Edits to a nanobody against Sphingomonas homogentisate 1,2-dioxygenase

The starting design was a 113-residue nanobody modelled against homogentisate 1,2-dioxygenase from Sphingomonas, where it lay across a helix, a strand and neighbouring loops. All structures and binding changes here were computed, and none was checked by measurement.

Target: MLLLALLLGQAVPAPAPQPAPTPAPCTAMAGLPAALAAWTLPGQGSPGDLTRPVVLRSLTPEGQAKLDARPPVKTVADALALLNATPEPAQSGGVARIGFRIDRAGTYGIALDQPGWIEVAPKDGSALTSVAHGHGPECSTIRKIVRFDLQPGLYVLRLSKLTKPQAKVMLVAGE

Starting design: DVQLVESGGGLVQPGGSLRLSCAASESISLFLIMAWYRQGPGEQRELVAVIFSDETTAYADSVKGRFTISRDNAKNMVYLLMSNLRPEDTAVYYCNRGGRPPWGQGTQVTVSS

Computed backbone of the complex, before any changes:
């Protein structure tokens, strides 16, 4: 009775390919470069100072134009008129603006949390040409950073083609 | 979505001062207008002071020169400094985004001898 021991001939299936390691979950904003660390602060910047994050309301271009054309607010009656005319946020295609000051010449970035167009102009001047642009760090909420060479002075940041009803921005010093 | 929490009210004698605070659950830089309202007993809610995102302010005539509205974006706070308080300033004070729901619980200010 010759029984060939075929047990040695059983092909052990090659180990199934191990799935690629799942990337580590993002610990959003942890470990940002020092120049971007302020992005995680809960506080808000203010008009004239964007070195902390500011969250801006996205408006339709028509709504922003109405606010820009408003008369000076001197009384509660003036304020009530503006409350009745306050535009709703734009869901897409919106605009936002804020003024800021530069005290020292240098290259500055504008960090933004979404797709959109970033323009910087001197207060009484035309839009400047950017000198660099790119994405924010991996696992951050910074979608893009656009950089400009700025001299000391007053500037206006203008955002357009926004995709959310609000936009988070911050001024970043250095390259 | 936005929660606004008023605090700093209390009982004070005529001529006294109080500072009301408003904490917001979202960035106040989103709000083009922040305002303080008050509602006295049996009265309608009335606008007292407004502050815009550019820090422009305006006041009701009854409080002008005595009340000061301010904002601190870094602390996410709006304030109402009330000076030289009078019995007619007795009301529940509300912080709001320019008359839009929801309203907070408010903070009671009572000016009485």

Numbering is sequential along each chain, not by an antibody scheme. The binder's I33, L47, V50 and F52 covered a hydrophobic helical face of the target, running from V76 to L83. In CDR1, S29, L30 and L32 met the target strand carrying V55 and R57, while binder D54 and R100 formed salt bridges with target R70 and E88.

The first mutant combined L30T, I33H and S53D. L30 had rested on target V55 and Q166, I33 on L82 and L83, and S53 had grazed P47. With these edits introduced, predicted affinity fell. No reliable pose emerged, perhaps because two hydrophobic contacts had become more polar.

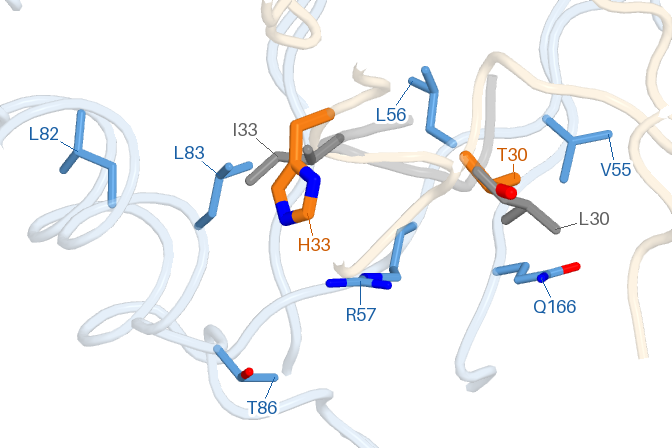
L30T and I33H near target V55, L82, L83 and Q166, with old side chains gray, new ones orange and target residues blue. Throughout, dashed lines are the polar contacts of just the one model drawn; the text follows the consensus of the predictions, so the two can differ.

S29H and S53N replaced a serine hydrogen-bonded to the target's V55 backbone and another beside its P47. The pair seemed to leave predicted affinity lower. The binder could not be placed confidently, so the cause remained unclear.

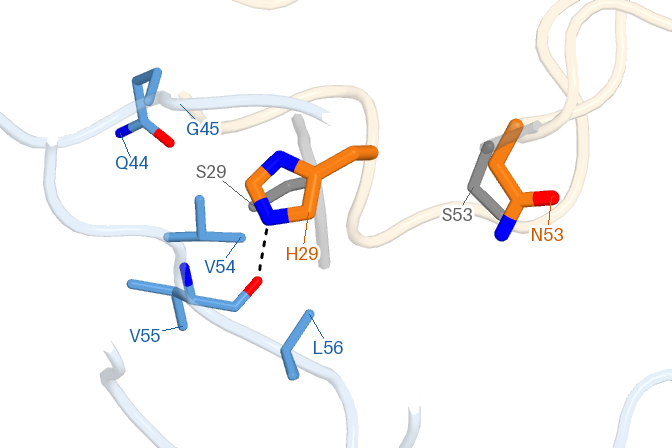
S29H and S53N, with target Q44, V54 and V55.

I33D and G98N changed residues that respectively covered and brushed target L83. With both made, the binder was expected to bind worse. Its pose was uncertain, but burying a carboxylate against leucines would plausibly be costly.

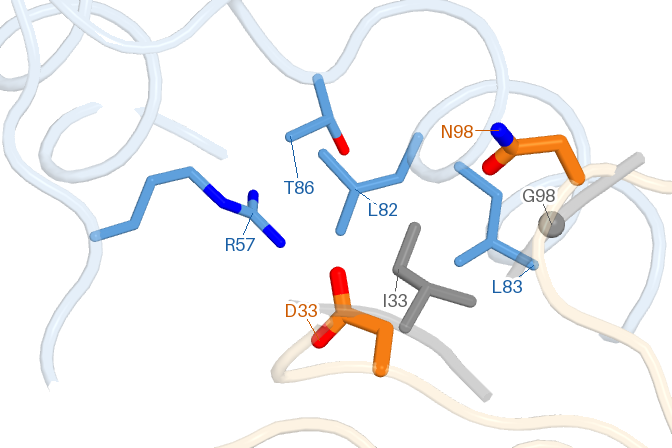
I33D and G98N near target L82, L83 and T86.

S29G, L30Q and Y59F altered both contacts with target V55 and a marginal one with its V76. This mutant was predicted to bind less avidly than the running best. No dependable pose was found, possibly because the hold on the strand had loosened.

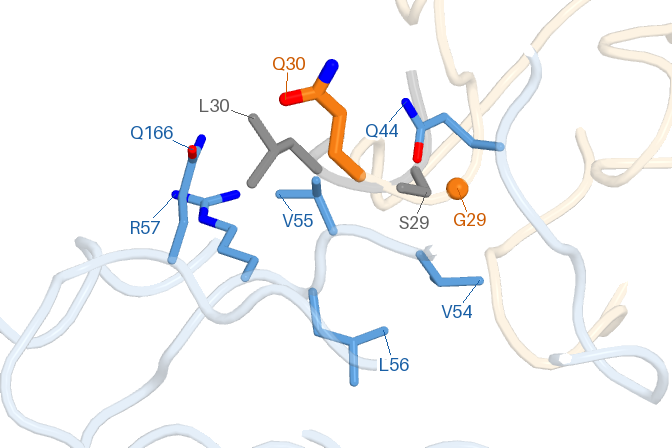
L30Q and S29G beside target V55, R57 and Q166.

V50I, F52M and A58P changed CDR2, where V50 had touched target A79, F52 had touched V73, A79 and L82, and A58 had met T75. With these introduced, computed affinity held steady. I50 and P58 both reached target V76, while M52 kept only V73, so gains may have offset losses.

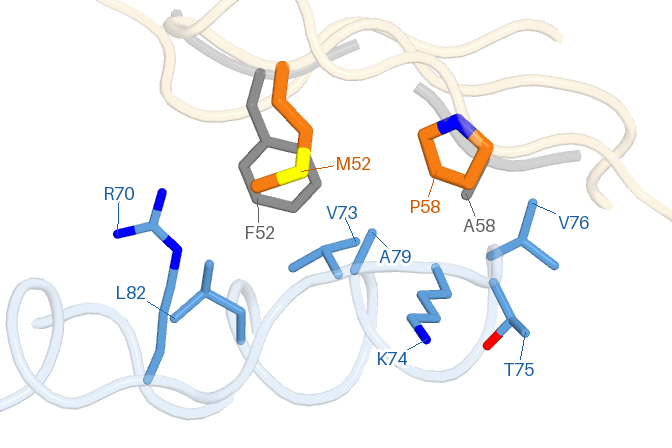
A58P and F52M near target V73, T75, V76 and L82.

L32E, Y59M and G98D replaced a leucine lying against target R57 and L67, and residues skimming its V76 and L83. They appeared to leave modelled affinity lower. There was no trustworthy pose; perhaps the hydrophobic surroundings disfavored acids despite the target's nearby arginines.

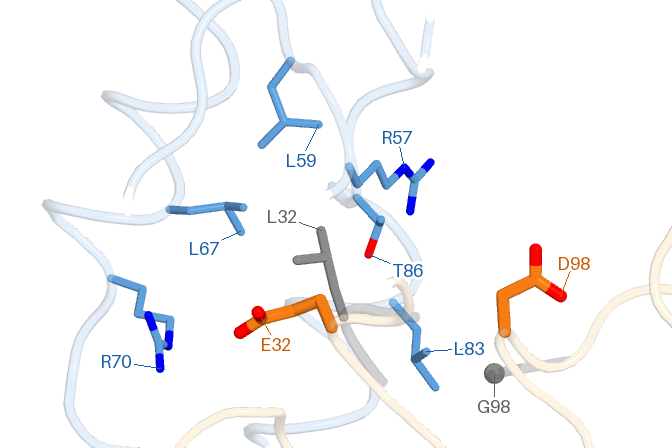
L32E and G98D laid onto the earlier design's pose, near target R57, L67 and L83.

S29N and F52L replaced the serine bonded to target V55 and the ring lying on target V73, A79 and L82. With both made, the binder was predicted to bind far better, and this became the running best. Yet N29 made only glancing contacts and L52 retained just target V73. Binder R100 no longer sat near the like-charged target R57, but that had also happened in the F52M mutant without a net benefit. The contacts did not explain the gain.

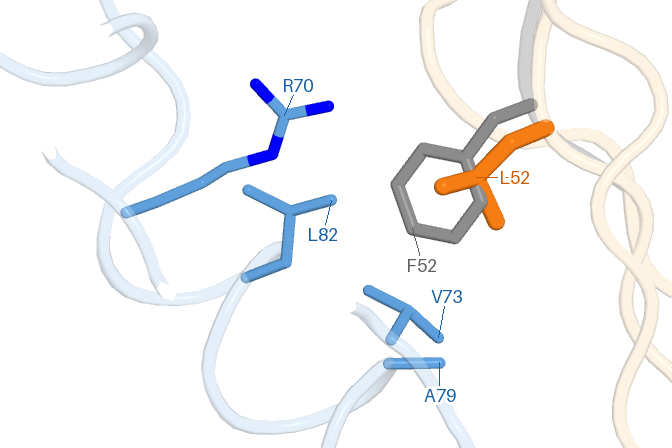
F52L among target R70, V73, A79 and L82.

A58V, R97K and G99V were added to that design. A58 had touched target T75 and V76, R97 had grazed L83, and G99 had no stable partner. The mutant was expected to bind more avidly than the running best, and all three edits were carried forward. V58 spanned target V73 through V76, V99 lay on L83 and N84, and K97 stayed peripheral. Binder S27 and N29 gained hydrogen bonds to the target backbone at G43 and G45, and binder A35 met target L83. The valines probably filled spare room at either end of the helix, though neither was tested alone.

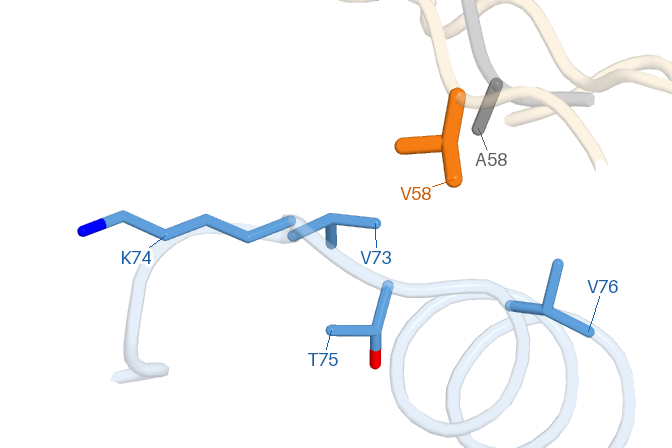
A58V against target V73, K74, T75 and V76.

S27V and L32I replaced the serine bonded to target G43 and the leucine now touching target L67, L82 and T86. With these introduced, predicted affinity stayed about level. V27 leaned on target Q44, perhaps compensating for the missing bond, while I32 kept target L67 and T86.

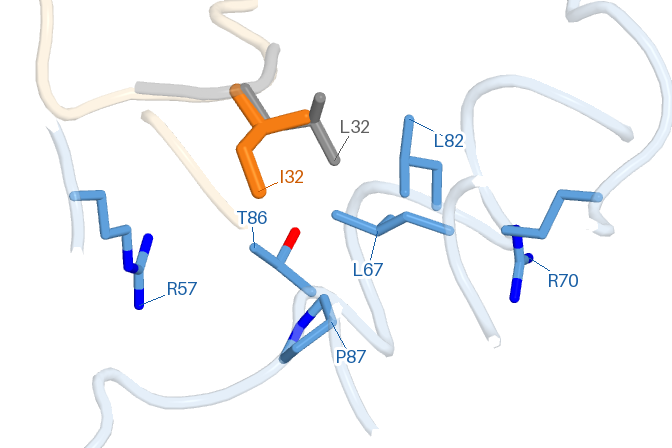
L32I beside target L67, L82 and T86.

S27V and L32I were then tried with S53N, at a position lacking steady contact. The trio seemed to leave computed affinity where it was. N53 only brushed target P47, and a new salt bridge from binder E26 to target R57 brought no evident advantage.

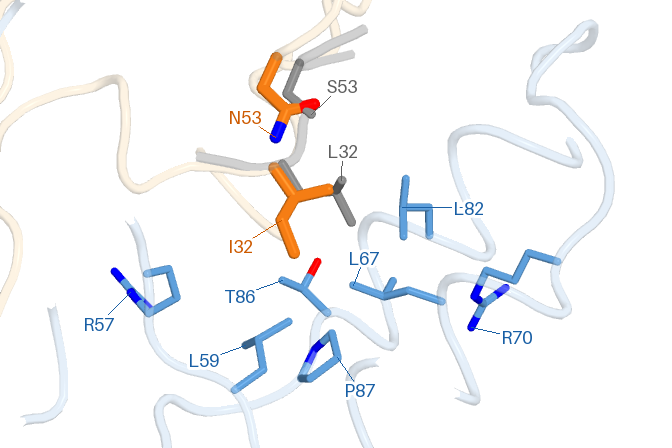
L32I and S53N, with target R57, L67 and L82.

S27V and S53N were also combined with E55G, whose glutamate had no lasting partner. With these made, the binder was expected to bind about equally well. V27 again met target Q44 and G55 stayed free, suggesting that these positions tolerated change.

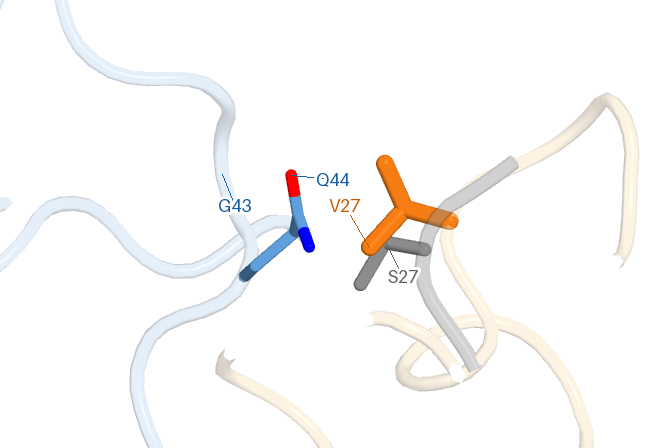
S27V beside target G43 and Q44.

L30V shortened a residue touching target V55, R57 and Q166, while V99I enlarged one on target L83 and N84. The mutant was predicted to bind far less avidly than the running best. I99 kept its partners, but V30 reached only target V55, and binder S27, A35 and N76 lost contacts. Shorter reach at position 30 was a plausible cause.

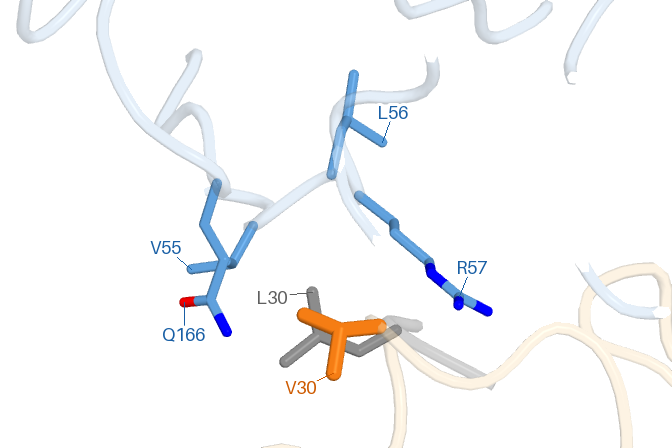
L30V near target V55, R57 and Q166.

L32P and G98L changed the leucine on target L67, L82 and T86 and the glycine near target L83. With these introduced, modelled affinity fell sharply. P32 retained only target T86, and L98 gained no firm contact. Proline may have both stripped packing and distorted CDR1.

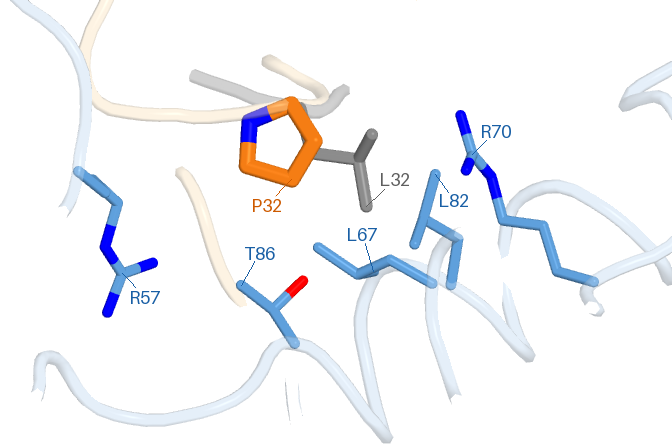
L32P near target L67, L82 and T86.

S27N, N29S and L30D replaced the residues bonded to target G43 and G45 and the leucine on the strand. They appeared to leave predicted affinity much lower. N27 made little contact, although S29 and D30 hydrogen-bonded to the target's V55 backbone, and D30 also to its Q166. Those bonds probably could not repay the cost of removing water from an aspartate.

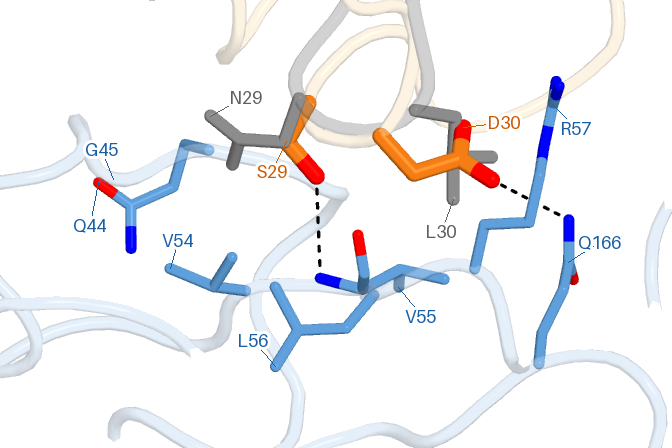
L30D and N29S beside target Q44, V55 and Q166.

N29R and L32M changed the asparagine bonded to target G45 and the leucine on target L67, L82 and T86. With both made, the binder was expected to bind far worse. R29 bonded to the target's S46 backbone and touched its V54, M32 lost target T86, and binder S27, A35 and L52 lost contacts. The longer side chains may have shifted the binder.

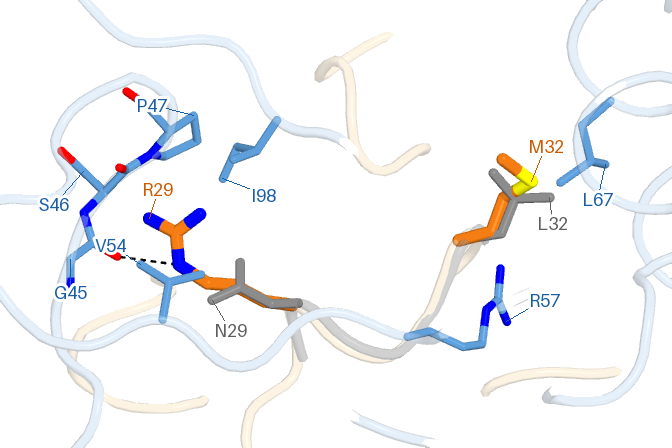
N29R and L32M near target G45, S46, V54 and L67.

L30F, K97I and R100Y replaced the leucine on target V55, R57 and Q166, and basic residues grazing target L83 and N84. The mutant was predicted to bind much less avidly than the running best. F30 exchanged target Q166 for L56, I97 stayed marginal, and Y100 met target E88, while binder S27, L52 and N76 lost contacts. The ring at 30 may have fitted poorly, though removing two positive charges could also have mattered.

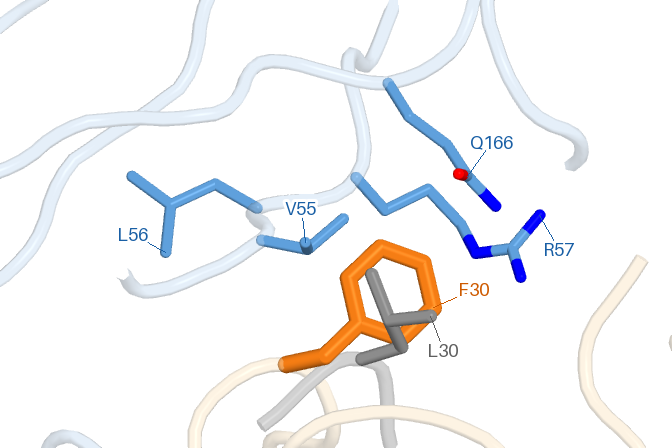
L30F against target V55, L56, R57 and Q166.

The best design overall carried S29N, F52L, A58V, R97K and G99V. It was predicted to bind far better than the start, with moderate confidence in its modelled interface.

Final design: DVQLVESGGGLVQPGGSLRLSCAASESINLFLIMAWYRQGPGEQRELVAVILSDETTVYADSVKGRFTISRDNAKNMVYLLMSNLRPEDTAVYYCNKGVRPPWGQGTQVTVSS

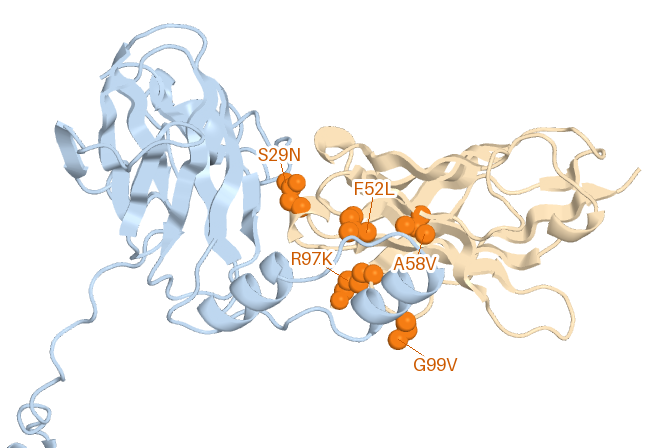
The final complex, with the target pale blue, the binder pale orange and side chains differing from the start as orange spheres.

The predictions favor aliphatic side chains over the target's V73 to T86 stretch, supplied by binder L32, I33, A35, L47, V50, L52, V58 and V99. They also favor leucine at binder position 30, against target V55, R57 and Q166, and asparagine at 29, within hydrogen-bonding reach of the target's G45 backbone. Binder positions 27, 53 and 55 allowed some variation, and 32 accepted isoleucine.

They disfavor replacing L30, putting histidine or aspartate at 33, glutamate, proline or methionine at 32, or bulky residues at 29, and giving G98 a side chain. Because every mutant combined edits, each of these preferences remains an inference.